Side-chain swaps in a minibinder against a histidine phosphatase family protein

The target was a histidine phosphatase family protein from Actinomycetes, with the sequence: MRHAKSDWPDMPDHERPLAKRGRRDAPEVGRWLGEAGYLPDAVVCSTAQRARETWALASPGLSAAAPGATPEVHYEPRIYEATVLGLLMLVREFDPTWRTVLVVGHNPGLAELTVGLADPSAEQPAAFPTAFVAVLALPGAWAEATPGEASLLAFTIPAQLRA

The starting minibinder had the sequence: MSKAEKDRLKRIEKWKKRMVESYRKNKEMIEKVKDDGLQKELEEILKEFSKKRIKRFKYQVATGAERDVDDV

Backbone model:
């Protein structure tokens, strides 16, 4: 999941908050995840303010879909400004007991990871806007994550949820 | 050359600069890996990611969707 639309105040990039549109979009994507049954048992979220706010606003929709289920939430500084290889290494280091992980992070890294992990036969999304969610099924353990082997199960953006 | 075409070329050039910088950062990360076997594996993986990124960019330019490479 890419963080939702952020504001551009004169402040450090890491501390930039969500804009009004981002605060509207994040709950909608969270509700979609919950309703579609994409329920994480772990969340690995960038330390950037805009990513933390995106997760905070998305989480009620997940909780509503699975009352009493609470994912482990990890705030990971390595996601902030991560390259695609940095993200792949992070995925390979996930706790092997985790079954479904929601990563909240940034482009271009998340878009590149999505395109790179997905099976070449999968129809590629046209764009990777703020608050996009891609759902990938890896064929093996996290430690064995390899380009071109994942199934792209689902992809959504806020504009499709309002259509 | 029109203003719209000049703006498009600027976005393409910005995207190319970001690709070069991203590749450099990935190479630097690989160079820090001590295990020669893992280092070689990561170099091959980087080649695969780079091929897909270039292919996607060429598609976006051909279809006029190159704005989607401007990320925050």
């Amino acid at each position: 999941m890419r963080h939702a639309k952020s504001d551009w105040p004169d402040m450090p990039d890491h501390e930039r908050p969500l804009a009004k549109r981002g605060r509207r979009d994040a709950p909608e994507v969270g509700r979609w995840l919950g309703e579609a049954g994409y329920l994480p048992d772990a969340v690995v979220c960038s330390t950037a303010q805009r990513a933390r706010e995106t997760w905070a606003l998305a989480s009620p929709g997940l909780s509503a879909a699975a009352p009493g289920a609470t994912p482990e939430v990890h705030y990971e500084p390595r996601i902030y400004e991560a390259t695609v290889l940095g993200l792949l290494m992070l995925v390979r280091e996930f706790d092997p007991t985790w079954r479904t992980v929601l990563v909240v992070g940034h482009n271009p890294g998340l878009a590149e990871l999505t395109v790179g992990l997905a099976d070449p036969s999968a129809e590629q999304p046209a764009a990777f806007p703020t608050a996009f969610v891609a759902v990938l099924a890896l064929p093996g353990a996290w430690a064995e994550a390899t380009p071109g082997e994942a199934s792209l199960l689902a992809f959504t953006i806020p504009a499709q949820l309002r259509a | 050359m029109s203003k719209a075409e000049k703006d498009r070329l600027k976005r393409i050039e910005k995207w190319k600069k970001r690709m070069v910088e991203s590749y450099r950062k990935n190479k630097e990360m690989i160079e820090k890996v001590k295990d020669d076997g893992l280092q070689k594996e990561l170099e091959e993986i980087l080649k695969e990611f780079s091929k897909k990124r270039i292919k996607r960019f060429k598609y976006q330019v051909a279809t006029g969707a190159e704005r989607d490479v401007d990320d925050v």

Every structure and binding outcome described here was predicted by computation, and none was measured.

The first step, E41W in the binder's second helix, greatly destabilized the predicted complex. E41 had formed a salt bridge with target R92, whereas the tryptophan variant could not be placed reliably on the target. The bulky ring may have been hard to accommodate, and the starting design remained the running best.

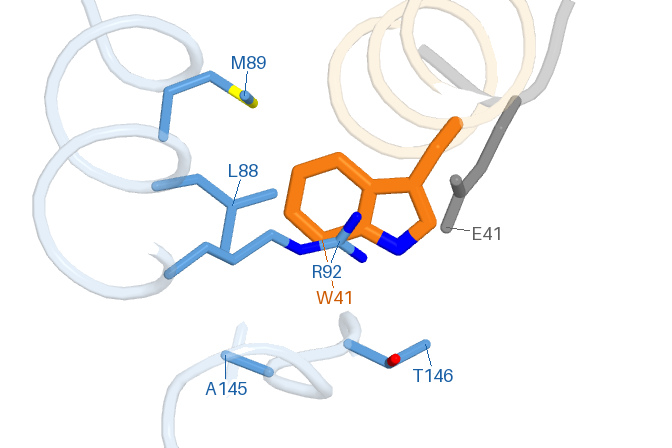
E41W overlaid on the earlier pose near target L88, M89 and R92, with the old side chain gray, the new one orange and target residues blue. Each close-up shows one of several predicted models, with close polar atoms joined by dashes; some don't hold up in repeat predictions, and the text doesn't count them.

At the same position, E41K brought a large loss of predicted affinity and was dropped. Again no dependable binding mode emerged. Lysine put a positive charge where glutamate had paired with target R92, so repulsion was a plausible cause.

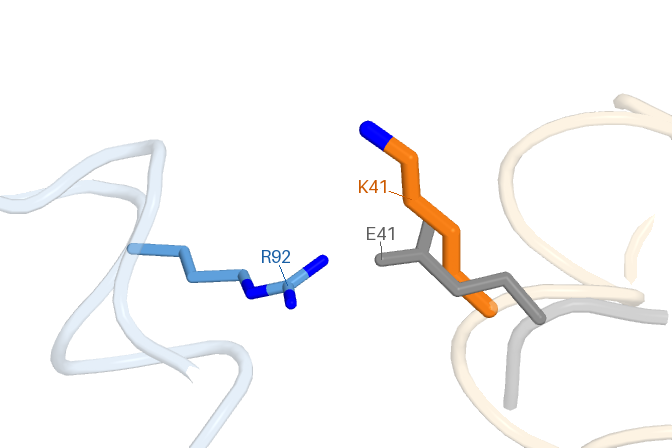
E41K overlaid on the earlier pose beside target R92.

The swap L42V, one residue along, weakened the modelled interaction severely. Leucine had rested against target M89, but with valine the binder found no convincing position. Valine is shorter and branches next to the backbone, which may have compromised both the packing and the helix.

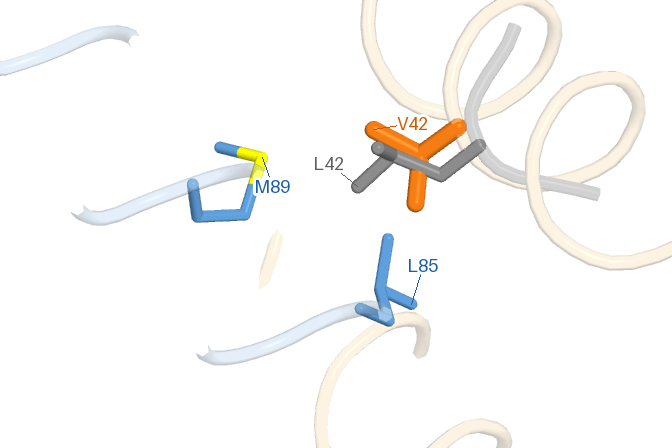
L42V with target L85 and M89.

L46P, a turn further along the second helix, strongly destabilized the computed complex. L46 had lain against target L85, and the variant's placement was uncertain. Proline cannot donate a backbone hydrogen bond and probably disrupted the helix.

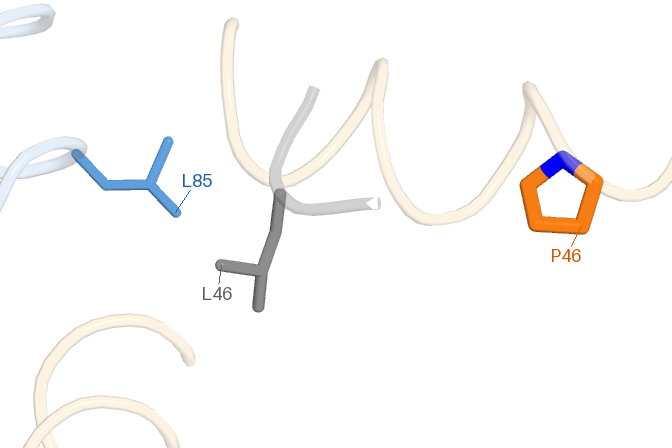
L46P overlaid on the earlier pose beside target L85.

With K52M, also in the second helix, predicted affinity stayed about level, and the swap was not retained. Lysine had touched target V115 and hydrogen-bonded to the backbone of G116, while methionine packed against both. Elsewhere, binder D71 traded its salt bridge to target R2 for contacts with H3 and S6. A long, flexible side chain seemed adequate here even without a charge.

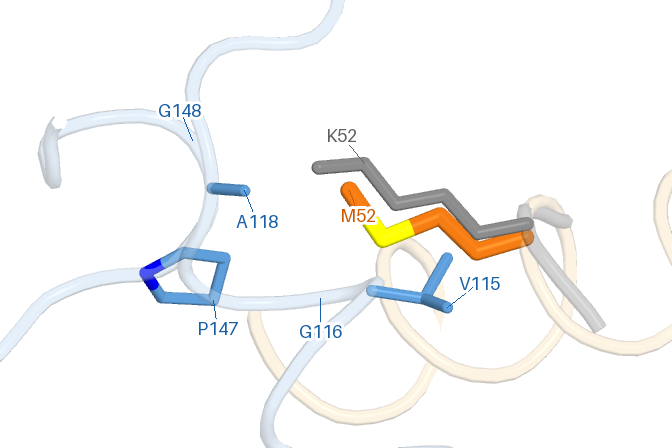
K52M among target V115, G116 and A118.

In the first helix, N26H weakened the predicted interaction. Asparagine had hydrogen-bonded to target T83 and the backbone of L85. Histidine still touched both, but bonded to the backbone of target V84 instead. The small amide apparently suited this site better than the ring, and the running best was still the starting design.

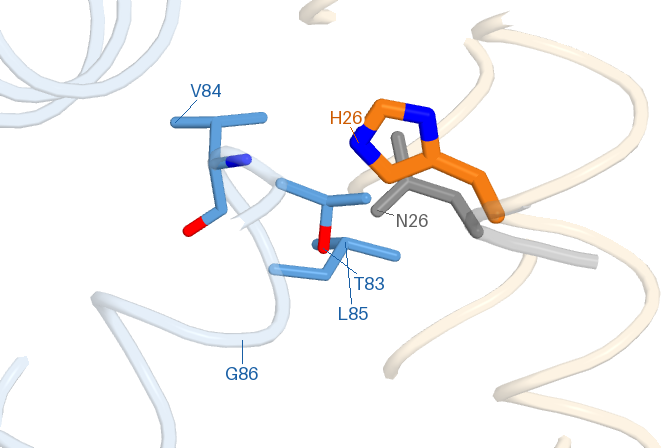
N26H beside target T83, V84, L85 and G86.

The next step, R67D in the binder's C-terminal loop, stabilized the modelled complex and gave a new running best. Arginine had made no lasting contact. Aspartate lay against target F128 and bonded to its backbone, while its own backbone bonded to target R2. Binder D68 also gained a backbone hydrogen bond to R2, and binder D71 exchanged its R2 salt bridge for bonds to target S6. Removing a positive charge near a target arginine may have let the loop settle.

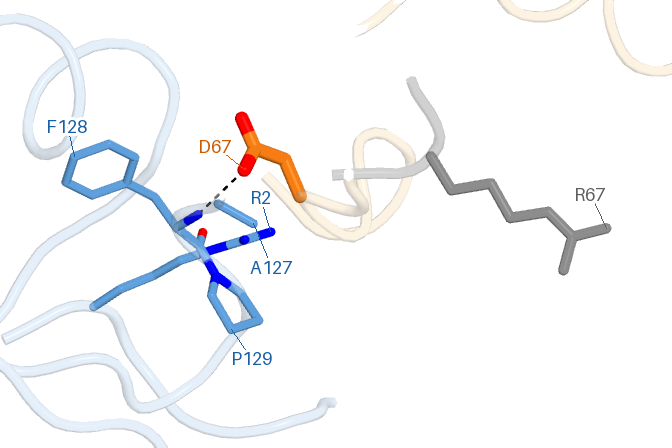
R67D near target R2, A127, F128 and P129, with the old binder overlaid on the new pose.

R56E, in the second helix, left predicted affinity roughly where it was and was not adopted. Arginine had bonded to the backbone of target P125 and A126 and leaned on F128. Glutamate gave up those bonds and packed against target V115, Q124 and F128. Gains elsewhere, including a hydrogen bond from binder S22 to target E112, may have offset the loss.

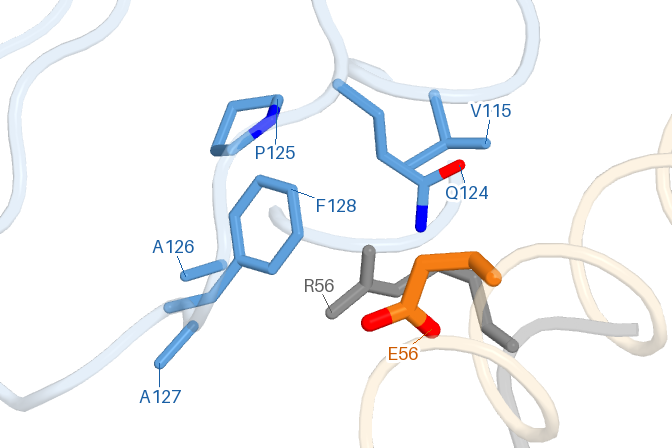
R56E with target V115 and the stretch from Q124 to F128.

The effect of L42I was a weaker predicted interaction, so leucine stayed. Isoleucine kept the contact with target M89 and also reached L85, yet hydrogen bonds from binder N26 to target L85 and from binder D67 to target R2 disappeared. Together with valine, it suggested that branching next to the backbone was unwelcome here.

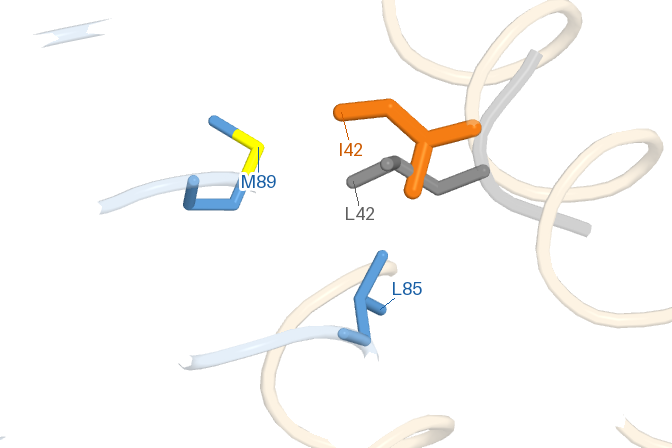
L42I with target L85 and M89.

D67M left the stability of the computed complex essentially unchanged, and aspartate was kept. Methionine lost the contacts with target R2 and F128, while binder D68 and V69 came to rest on target P108. The earlier benefit at this position may therefore have owed more to removing arginine than to aspartate's particular bonds.

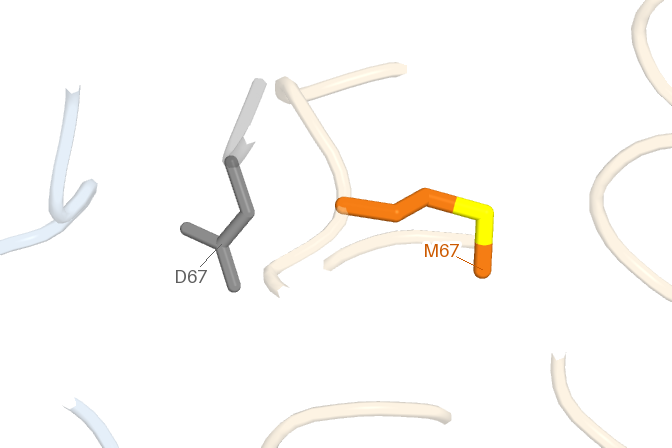
D67M with the old binder overlaid on the new pose and no target residue near enough to draw.

N26H, now made on the design carrying R67D, lowered predicted affinity and was set aside. As before, histidine replaced the hydrogen bonds to target T83 and L85 with one to the backbone of V84. The repetition supported the inference that asparagine's bonding geometry mattered.

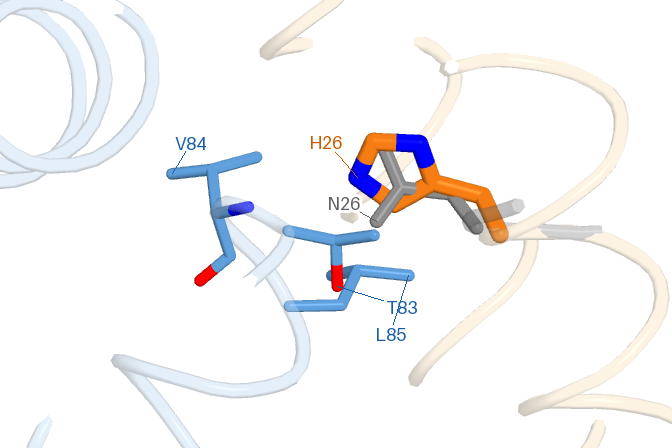
N26H beside target T83, V84 and L85.

R56L strengthened the modelled interaction and joined R67D in the running best. Leucine gave up arginine's bonds to the backbone of target P125 and A126 and sat against Q124 and F128. New hydrogen bonds linked binder S22, K52 and D71 to target E112, A118 and H3, respectively. Since glutamate had only matched arginine, the surface around target F128 appeared to prefer a nonpolar partner to either charge.

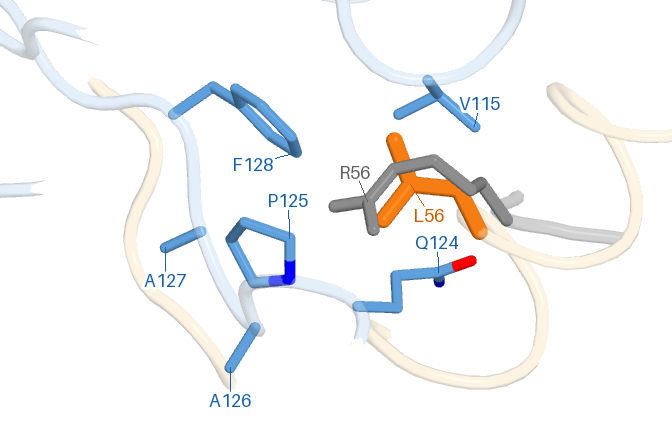
R56L with target V115 and the stretch from Q124 to F128.

The following step, K52V, destabilized the predicted complex and was discarded. By then lysine was hydrogen-bonding to the backbone of target V115, G116 and A118. Valine touched target E112, V115 and G116 but made none of those bonds, and binder S22 and N26 each lost a hydrogen bond. Because methionine had been tolerated earlier, valine's short, branched shape was a likelier cause than the missing charge.

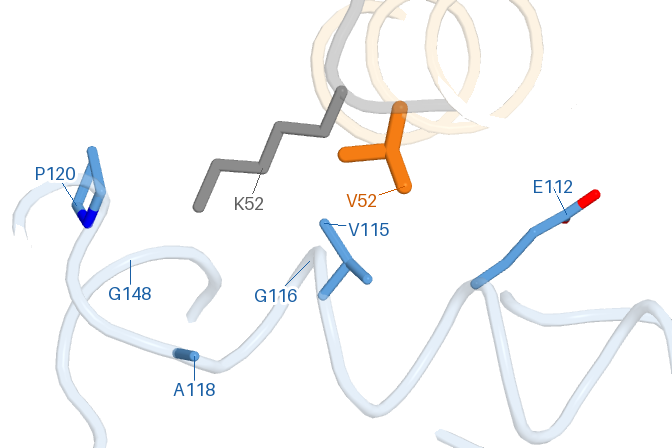
K52V among target E112, V115, G116 and A118.

K14L, in the first helix, gave about the same predicted affinity as the running best and was not carried forward. Neither side chain engaged the target consistently. In the distant loop, binder D70 gained contacts with target K5 and W8 and binder D71 lost its bond to target H3, with no evident net effect.

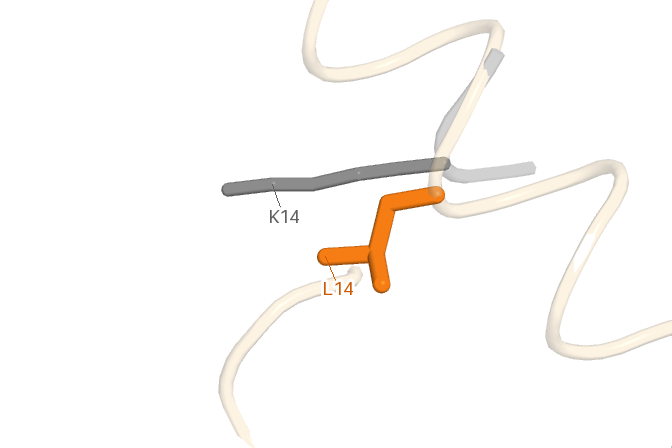
K14L, with no target residue close enough to be shown.

A turn along that helix, R18Q strengthened the computed interaction and entered the running best. Arginine had had no stable partner on the target, whereas glutamine settled against P108. Binder F49, Y59 and V72 also gained contacts with target L113, Q124 and N107, respectively. A smaller, neutral side chain may have allowed a closer fit overall.

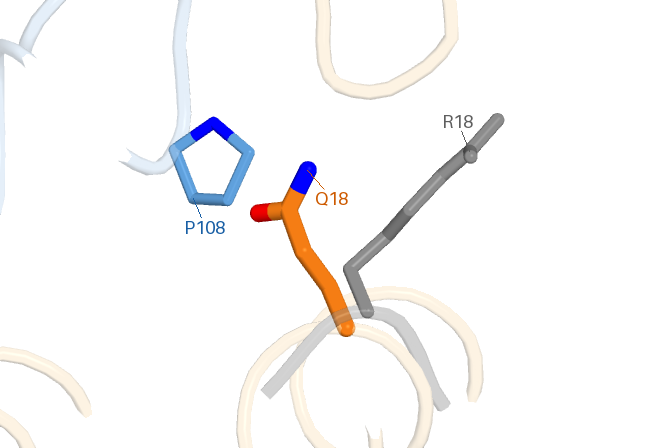
R18Q beside target P108.

E41I left the modelled complex about as stable as before, and glutamate was retained. The salt bridge to target R92 vanished, and isoleucine made no persistent contact in its place. The bridge thus seemed dispensable, at least in this design. The contacts did not establish whether tryptophan and lysine had fared so much worse because of their bulk and charge or because they were tested on the starting design.

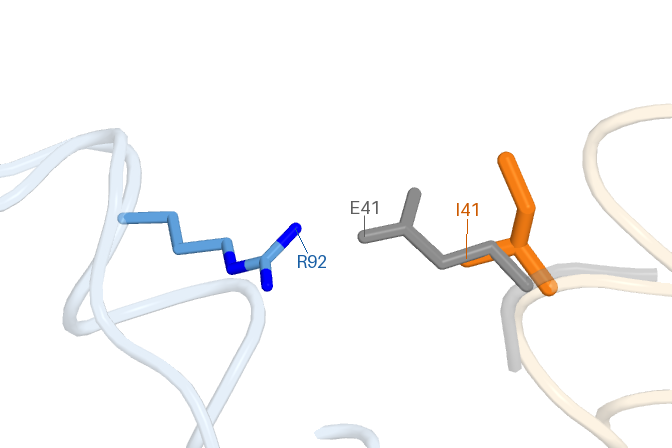
E41I beside target R92.

D67F produced a loss of predicted affinity and was rejected. Phenylalanine kept neither of aspartate's contacts with target R2 and F128. Binder D68 exchanged its backbone bond to R2 for a salt bridge, and binder Q18 and F49 parted from target P108 and L113. Methionine had shed this position's contacts without penalty, so the wider rearrangement, perhaps caused by the rigid ring, was the more plausible explanation.

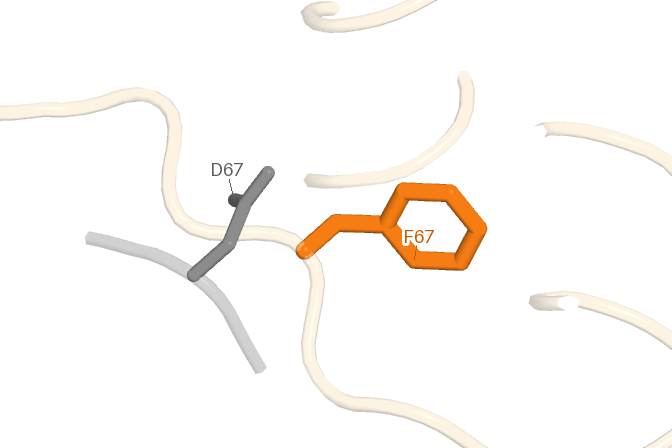
D67F with the old binder overlaid on the new pose and no target residue within drawing range.

The best design overall carried R18Q, R56L and R67D and was predicted to bind far better than the start, with a confidently modelled interface. Its sequence was: MSKAEKDRLKRIEKWKKQMVESYRKNKEMIEKVKDDGLQKELEEILKEFSKKRIKLFKYQVATGAEDDVDDV

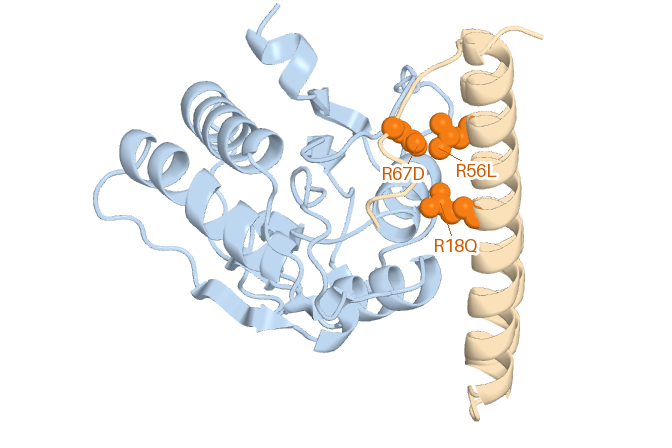
The whole final complex, with the target pale blue, the binder pale orange and the side chains that differ from the start as orange spheres.

Taken together, the predictions favored a binder that covered target L85 and its surroundings with nonpolar side chains, supplied by M29, I30, L42, I45, L46 and F49. Beside this patch, binder N26 hydrogen-bonded to target T83 and L85, and binder S22 and R53 engaged target E112. Among the variants compared, the models favored asparagine at binder position 26, leucine at 42, a long, flexible side chain at 52, leucine over either charge at 56, and glutamine over arginine at 18. The binder's acidic tail met a basic region of the target, with D68 pairing with target R21 and D71 with target K5 and R16, and position 67 accepted aspartate or methionine. The predictions argued against histidine at 26, valine or isoleucine at 42, proline at 46, valine at 52, and arginine or phenylalanine at 67. At 41 they tolerated isoleucine in the final design, but strongly disfavored tryptophan and lysine in the starting one.